A lysine projecting from a surface loop marked this site, offering a binder a positive charge, a long nonpolar stem and a stretch of backbone to pair with. It belonged to a heavy-metal-associated domain-containing protein from a Nitrososphaerales archaeon, and the binder was a nanobody. All structures and changes in binding came from computation, not experiment.

Target sequence: MVDLKEKQRIRVRIVGMDCYSCSLLLDRTLRRVKGIERVRVNYVLDTVFVEFDPSIISENDILQMIKKKTGYDAFINH

Starting nanobody, numbered sequentially like the target: QVQLVESGGGLVQAGGSLRLACIASGRTASIYAIAWFRQAPGKEREFVAAINWEGGNTYYGESVKGRFTISRDNAKNTVYLQMNRLKPEDTAVYFCAALLLKDVDESDESEYLFWGQGTQVTVSS

A model of the two together, with the target as the first chain:
Amino acid sequence: MVDLKEKQRIRVRIVGMDCYSCSLLLDRTLRRVKGIERVRVNYVLDTVFVEFDPSIISENDILQMIKKKTGYDAFINH
Amino acid sequence: QVQLVESGGGLVQAGGSLRLACIASGRTASIYAIAWFRQAPGKEREFVAAINWEGGNTYYGESVKGRFTISRDNAKNTVYLQMNRLKPEDTAVYFCAALLLKDVDESDESEYLFWGQGTQVTVSS
């Protein structure tokens, strides 16, 4: 079956993420969010790749979730 | 990006009943669960009840179990709290809140991202 829903992909920069356990928390948190389909955290580059369904969750919701769960500020590279 | 509006609060005699409503708008497809919390003057916020948006599983705080019933009408994006056999200690501001994460404790207020403004419930003796 062909999936007609468009997925969106963003790369989020995390300010000051300097602990490996923090990157694991971020990965675990985002994988639990309804509407997020793929997550890849790059601890070395302080970035996270997120693929999501924009009809379910927005970029701003993802940023708010990151801030709430980790305490780190985050922004999207376009 | 989920907005929540509570209604149905008011003054009621002990032993009476009230029905609260929580109306969700915005990106409601992102909601995993809706919960009610309450806060009495000078006290910490307390978990009341929660319901999963799609599955309908319900959870209750011990102080309200058997007296309160949470239910949902997904066609209207609305969650109801039926409060029966009300007691003066049920007096509080009642807040609804939205959870966007699965596999967390639905009674843990720190997991809830979006909150309503609250509705006052006062139970007189």

That lysine, target K34, formed a salt bridge with binder E54 and hydrogen bonds with the backbones of A29, I31 and L100. The nanobody's CDR1 lay along target P54 to S58, while CDR3 reached the helices bearing T29, R32, M65, K68 and K69. Mutations were made in the binder, and each step was compared with the running best, initially the starting design.

The first step, L100F/L101F/L113F, was predicted to weaken binding. These CDR3 leucines had rested on target M65, on the patch spanning T29 to K69, and on Q64 and K68, respectively. Enlarging all three may have crowded the interface, but the variant could not be placed reliably.

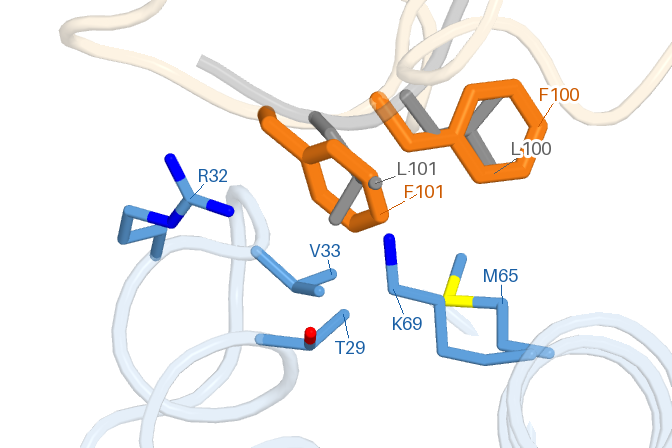
L101F and L100F beside target T29, R32, V33, M65 and K69, with old side chains gray, new ones orange and target residues blue. Each close-up shows one of several predicted models, with close polar atoms joined by dashes; some don't hold up in repeat predictions, and the text doesn't count them.

I31D/V104R/S110E was inferior by the score, and its pose was uncertain. Binder I31 and S110 had bonded through their backbones to target K34 and K68. V104 had grazed target R32, where another arginine might have been repelled.

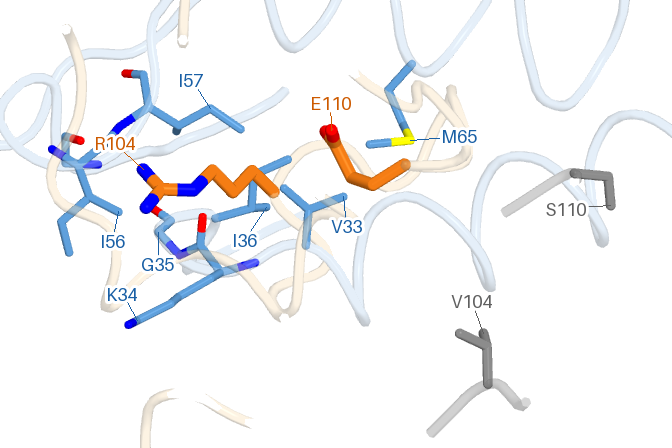
V104R and S110E laid onto the earlier pose, with target V33, K34, I56 and M65.

R27N/L101F was less likely to bind, by the model. Binder R27 had hydrogen-bonded to the target's P54 backbone and lain against I57 and S58. Asparagine had less reach, and a rigid ring might have fitted the L101 patch poorly, though no dependable structure confirmed either idea.

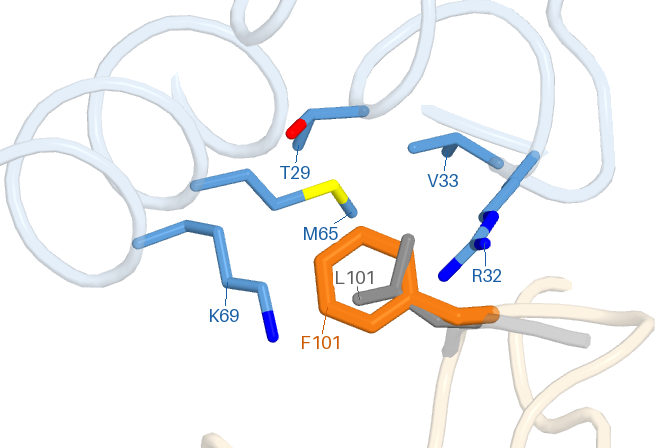
L101F beside target T29, R32, V33, M65 and K69.

R27S/S30I/K102D was predicted to impair binding and left the docking unresolved. It shortened R27, enlarged the serine lying on target I56, and reversed the charge of K102, which had paired backbones with target R32. An acid near that arginine was evidently not enough to carry the combination.

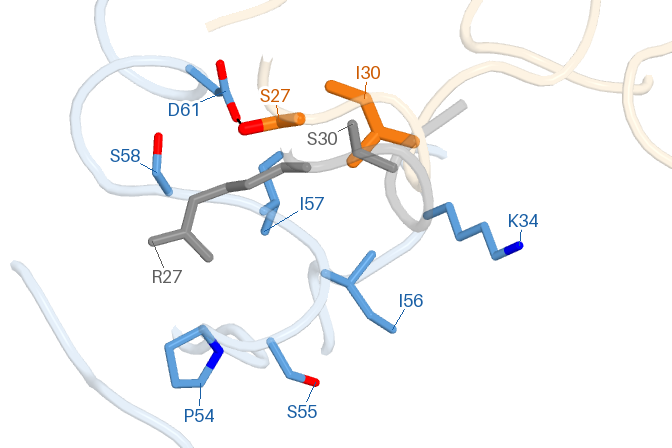
R27S and S30I near target K34 and P54 to S58.

With S30A/L100F, predicted binding weakened. Binder S30 lost its hydroxyl beside target I56, and L100 became aromatic beside M65. Lacking a trustworthy pose, the model could not show which mattered.

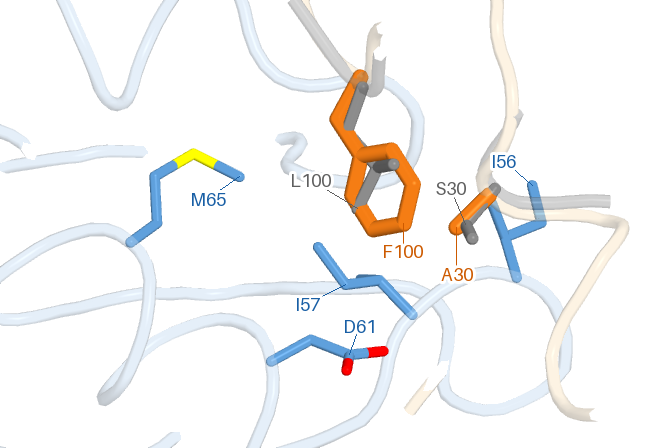
L100F and S30A near target I56, I57, D61 and M65.

D103E/F114Q left predicted binding about the same and was not kept. Either acid only brushed target R32, and Q114 skimmed Q64 where F114 had skimmed both D61 and Q64. Binder R27 gained contact with I56, while Y112 lost its bond to K68. Both mutated positions seemed peripheral in this pose.

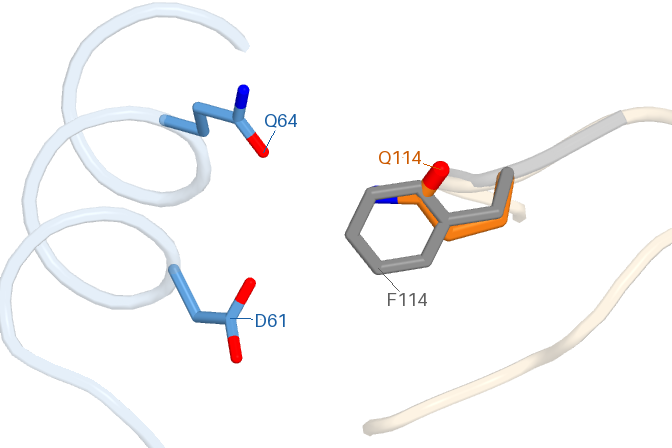
F114Q beside target D61 and Q64.

N52T/E54S/L100F scored as inferior, with no settled pose. In CDR2, N52 had made no lasting target contact, but serine could not reproduce the salt bridge from E54 to target K34. That loss was a plausible cost, inseparable here from L100F.

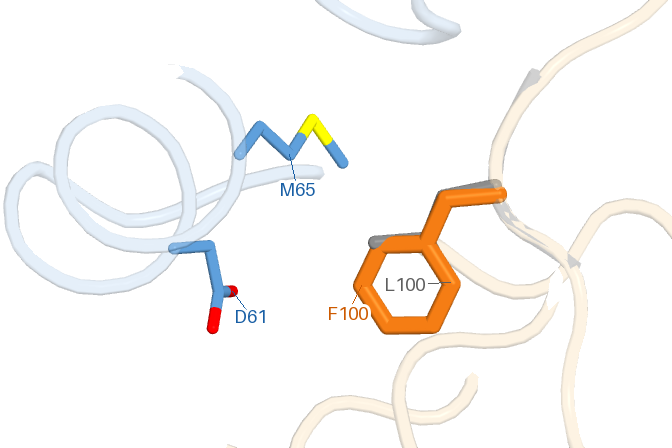
L100F beside target D61 and M65.

The model judged A29L/Y112F/F114M less likely to bind and could not position it with confidence. Binder A29 had sat against target I56, perhaps with little room for leucine. Y112 had bonded to K68 through its backbone, so losing the hydroxyl was no obvious explanation, and F114 had been marginal.

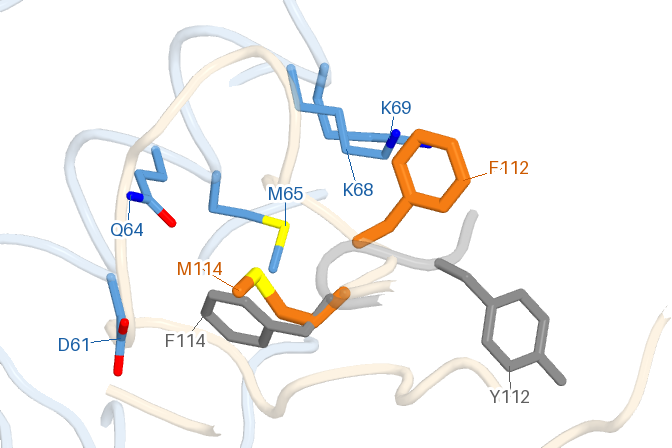
Y112F and F114M laid onto the earlier pose, with target D61, Q64, M65, K68 and K69.

L100M/L113Y was predicted to impair binding. It put a more flexible chain where L100 had met target M65, and a hydroxyl-bearing ring where L113 had met Q64 and K68. The resulting complex was too uncertain to reveal the cause.

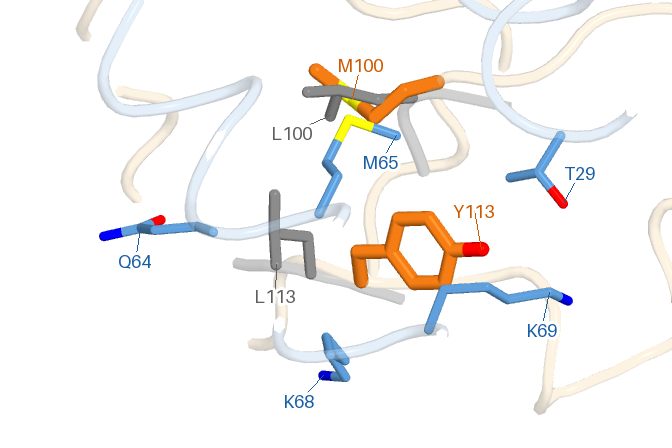
L113Y and L100M near target T29, Q64, M65, K68 and K69.

I31V/K102N also ranked as inferior, without a credible pose. Both positions had used backbone hydrogen bonds, which the new residues could in principle retain. Asparagine, however, lacked the long stem that binder K102 had laid against target R32.

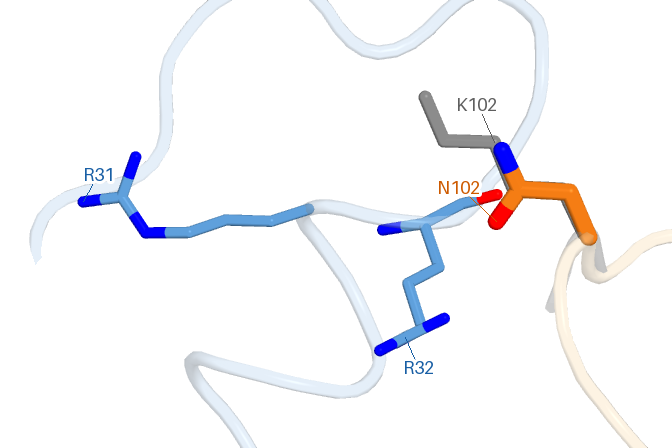
K102N beside target R31 and R32.

Weaker binding was predicted for A29S/S110D, whose placement remained doubtful. Serine brought a polar group to the nonpolar contact between binder A29 and target I56. Aspartate offered a charge near K68, but as with S110E, the combination yielded no gain.

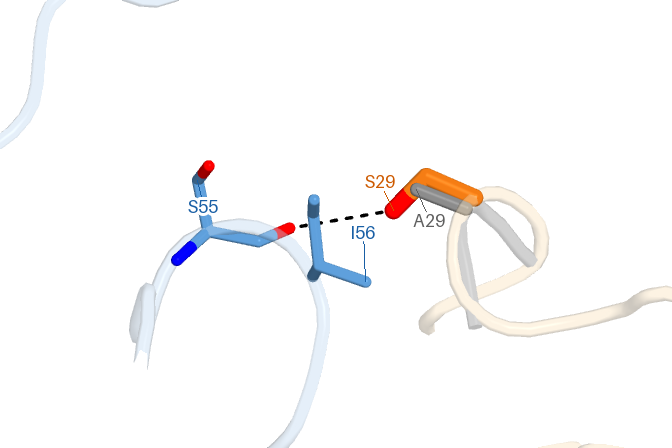
A29S beside target S55 and I56.

S110Y/L113G was less likely to bind, by the model. Glycine removed the side chain that had covered target Q64 and K68 and probably loosened CDR3, while tyrosine added bulk at a backbone contact with K68. No reliable pose emerged.

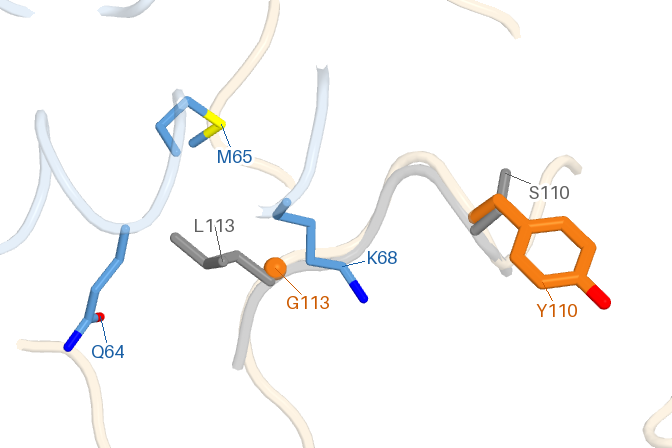
L113G and S110Y near target Q64, M65 and K68.

L100E/F114N was predicted to weaken binding, again with an undefined pose. Putting a carboxylate in place of the leucine on target M65 probably carried a cost in shedding water. F114 had hardly engaged the target, making it the less likely cause.

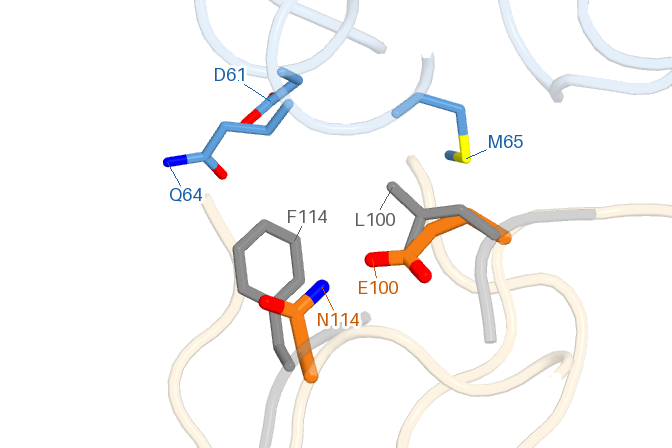
L100E and F114N near target D61, Q64 and M65.

By the score, S30Q/K102Q was inferior. Glutamine lengthened the small residue on target I56 and removed the charge from the one on R32. The variant's contacts could not be established.

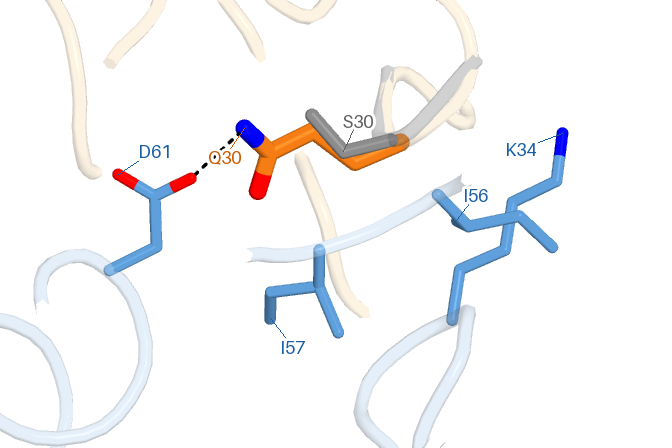
S30Q near target K34, I56, I57 and D61.

S30N/L101F/F114W was predicted to impair binding and found no convincing pose. It enlarged side chains facing target I56, the T29 patch, and D61 and Q64. Every variant bearing L101F had now fared poorly, although never with that mutation alone. The starting design remained the running best.

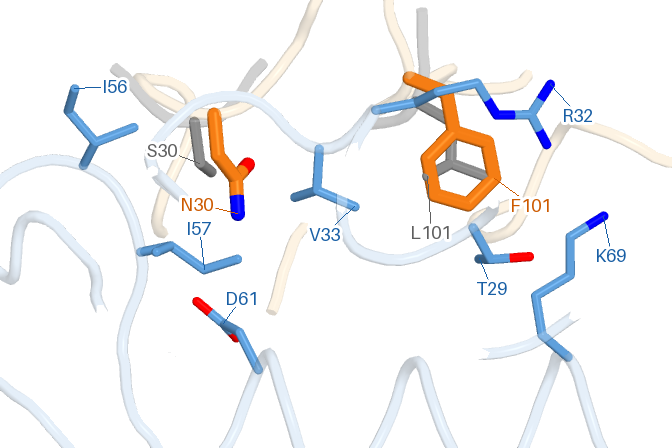
L101F and S30N near target T29, R32, V33, I56 and K69.

I31Y/L113F was predicted to strengthen binding greatly and became the running best. Binder L113 had lain on target Q64 and K68, whereas F113 packed against T29, M65 and K69 and made a backbone hydrogen bond to K68. Y31 only grazed K34, giving up the backbone bond of I31.

Elsewhere, binder Q1 traded its bond to D61 for one to N60, the V2 backbone took over D61, and R27 reached I56. The E111 salt bridge to K69 and the Y112 bond to K68 disappeared. A ring covering methionine and a lysine stem plausibly outweighed these losses, though Y31 may have contributed. The earlier setback with L113F thus probably reflected its accompanying mutations.

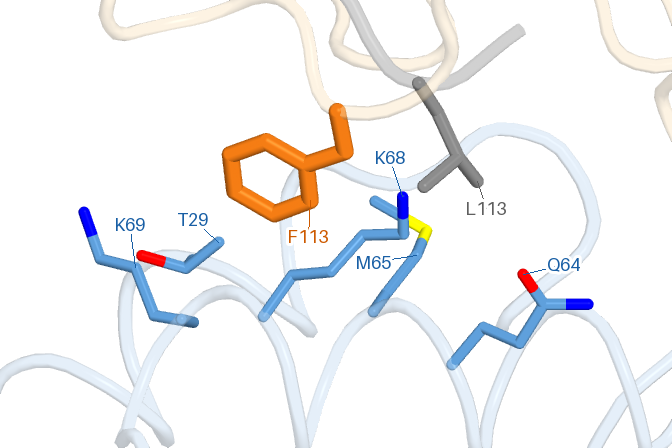
L113F beside target T29, Q64, M65, K68 and K69.

R27Y/Y32V/K102R was far superior by the score and became the running best in turn. Binder Y27 rested on target S55 and I56, relinquishing the arginine's bond to P54 and its contacts with I57 and S58. V32 touched K34 as Y32 had. R102 kept the backbone pairing with R32, but its packing moved from R32 to K34. Binder S30 newly paired backbones with I56 and touched I57, suggesting that CDR1 had settled more snugly. No single mutation could be credited.

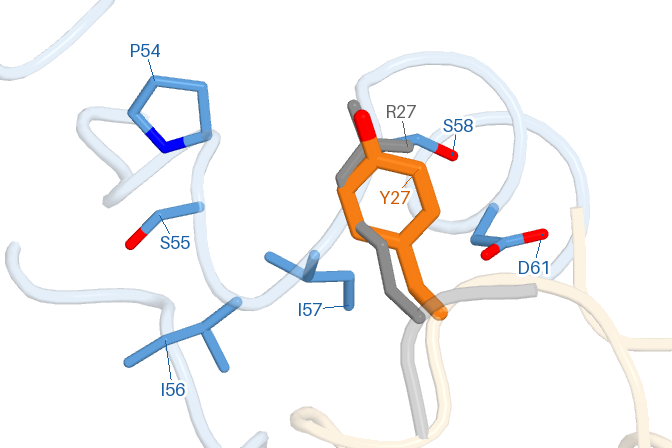
R27Y beside target P54 to S58 and D61.

L100F/R102K/F113L was predicted to weaken binding sharply and was discarded. Binder F100 and K102 preserved their predecessors' contacts, but L113 merely brushed target K68 and K69, losing the packing on T29 and M65 and the bond to K68. Binder F114 left D61, while Q1 gained contact with Q64. The contacts pointed to the missing ring at 113 as the main cost, without isolating it.

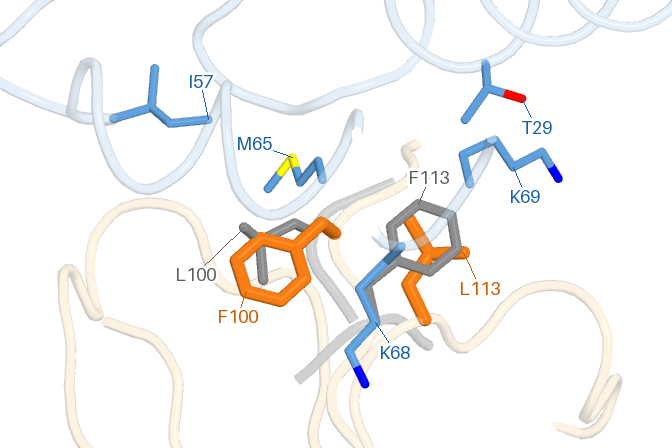
L100F and F113L near target T29, I57, M65, K68 and K69.

The best design overall carried R27Y/I31Y/Y32V/K102R/L113F. It had a confidently modelled interface and was predicted to bind far better than the start.

Final sequence: QVQLVESGGGLVQAGGSLRLACIASGYTASYVAIAWFRQAPGKEREFVAAINWEGGNTYYGESVKGRFTISRDNAKNTVYLQMNRLKPEDTAVYFCAALLLRDVDESDESEYFFWGQGTQVTVSS

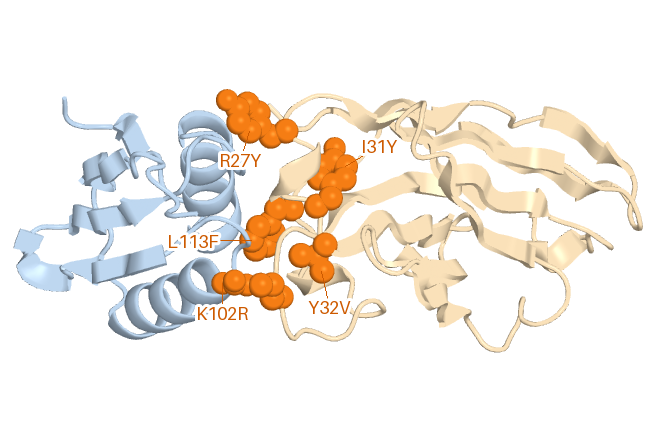
The final complex, with the target pale blue, the binder pale orange and side chains differing from the start as orange spheres.

The predictions favored a binder that surrounded target K34, with an acid at binder position 54, backbone bonds from A29 and L100, and packing from V32 and R102. On the helices, they favored phenylalanine at 113 over T29, M65 and K69, leucines at 100 and 101, and F114 against D61, Q64 and M65. Target R32 paired with the R102 backbone and formed a salt bridge with E111. Along S55 to I57, the preferred CDR1 combined tyrosine at 27 with small residues at 29 and 30, and it also carried Y31, whose role the contacts left unexplained.

The predictions disfavored combinations that replaced binder A29, S30 or L100, enlarged L101, removed the acid at 54 or the positive charge at 102, or shrank 113. Adding acids merely because the site was basic brought no predicted benefit. Since all mutations were tested in groups, these preferences were firmer for the combinations than for any one residue.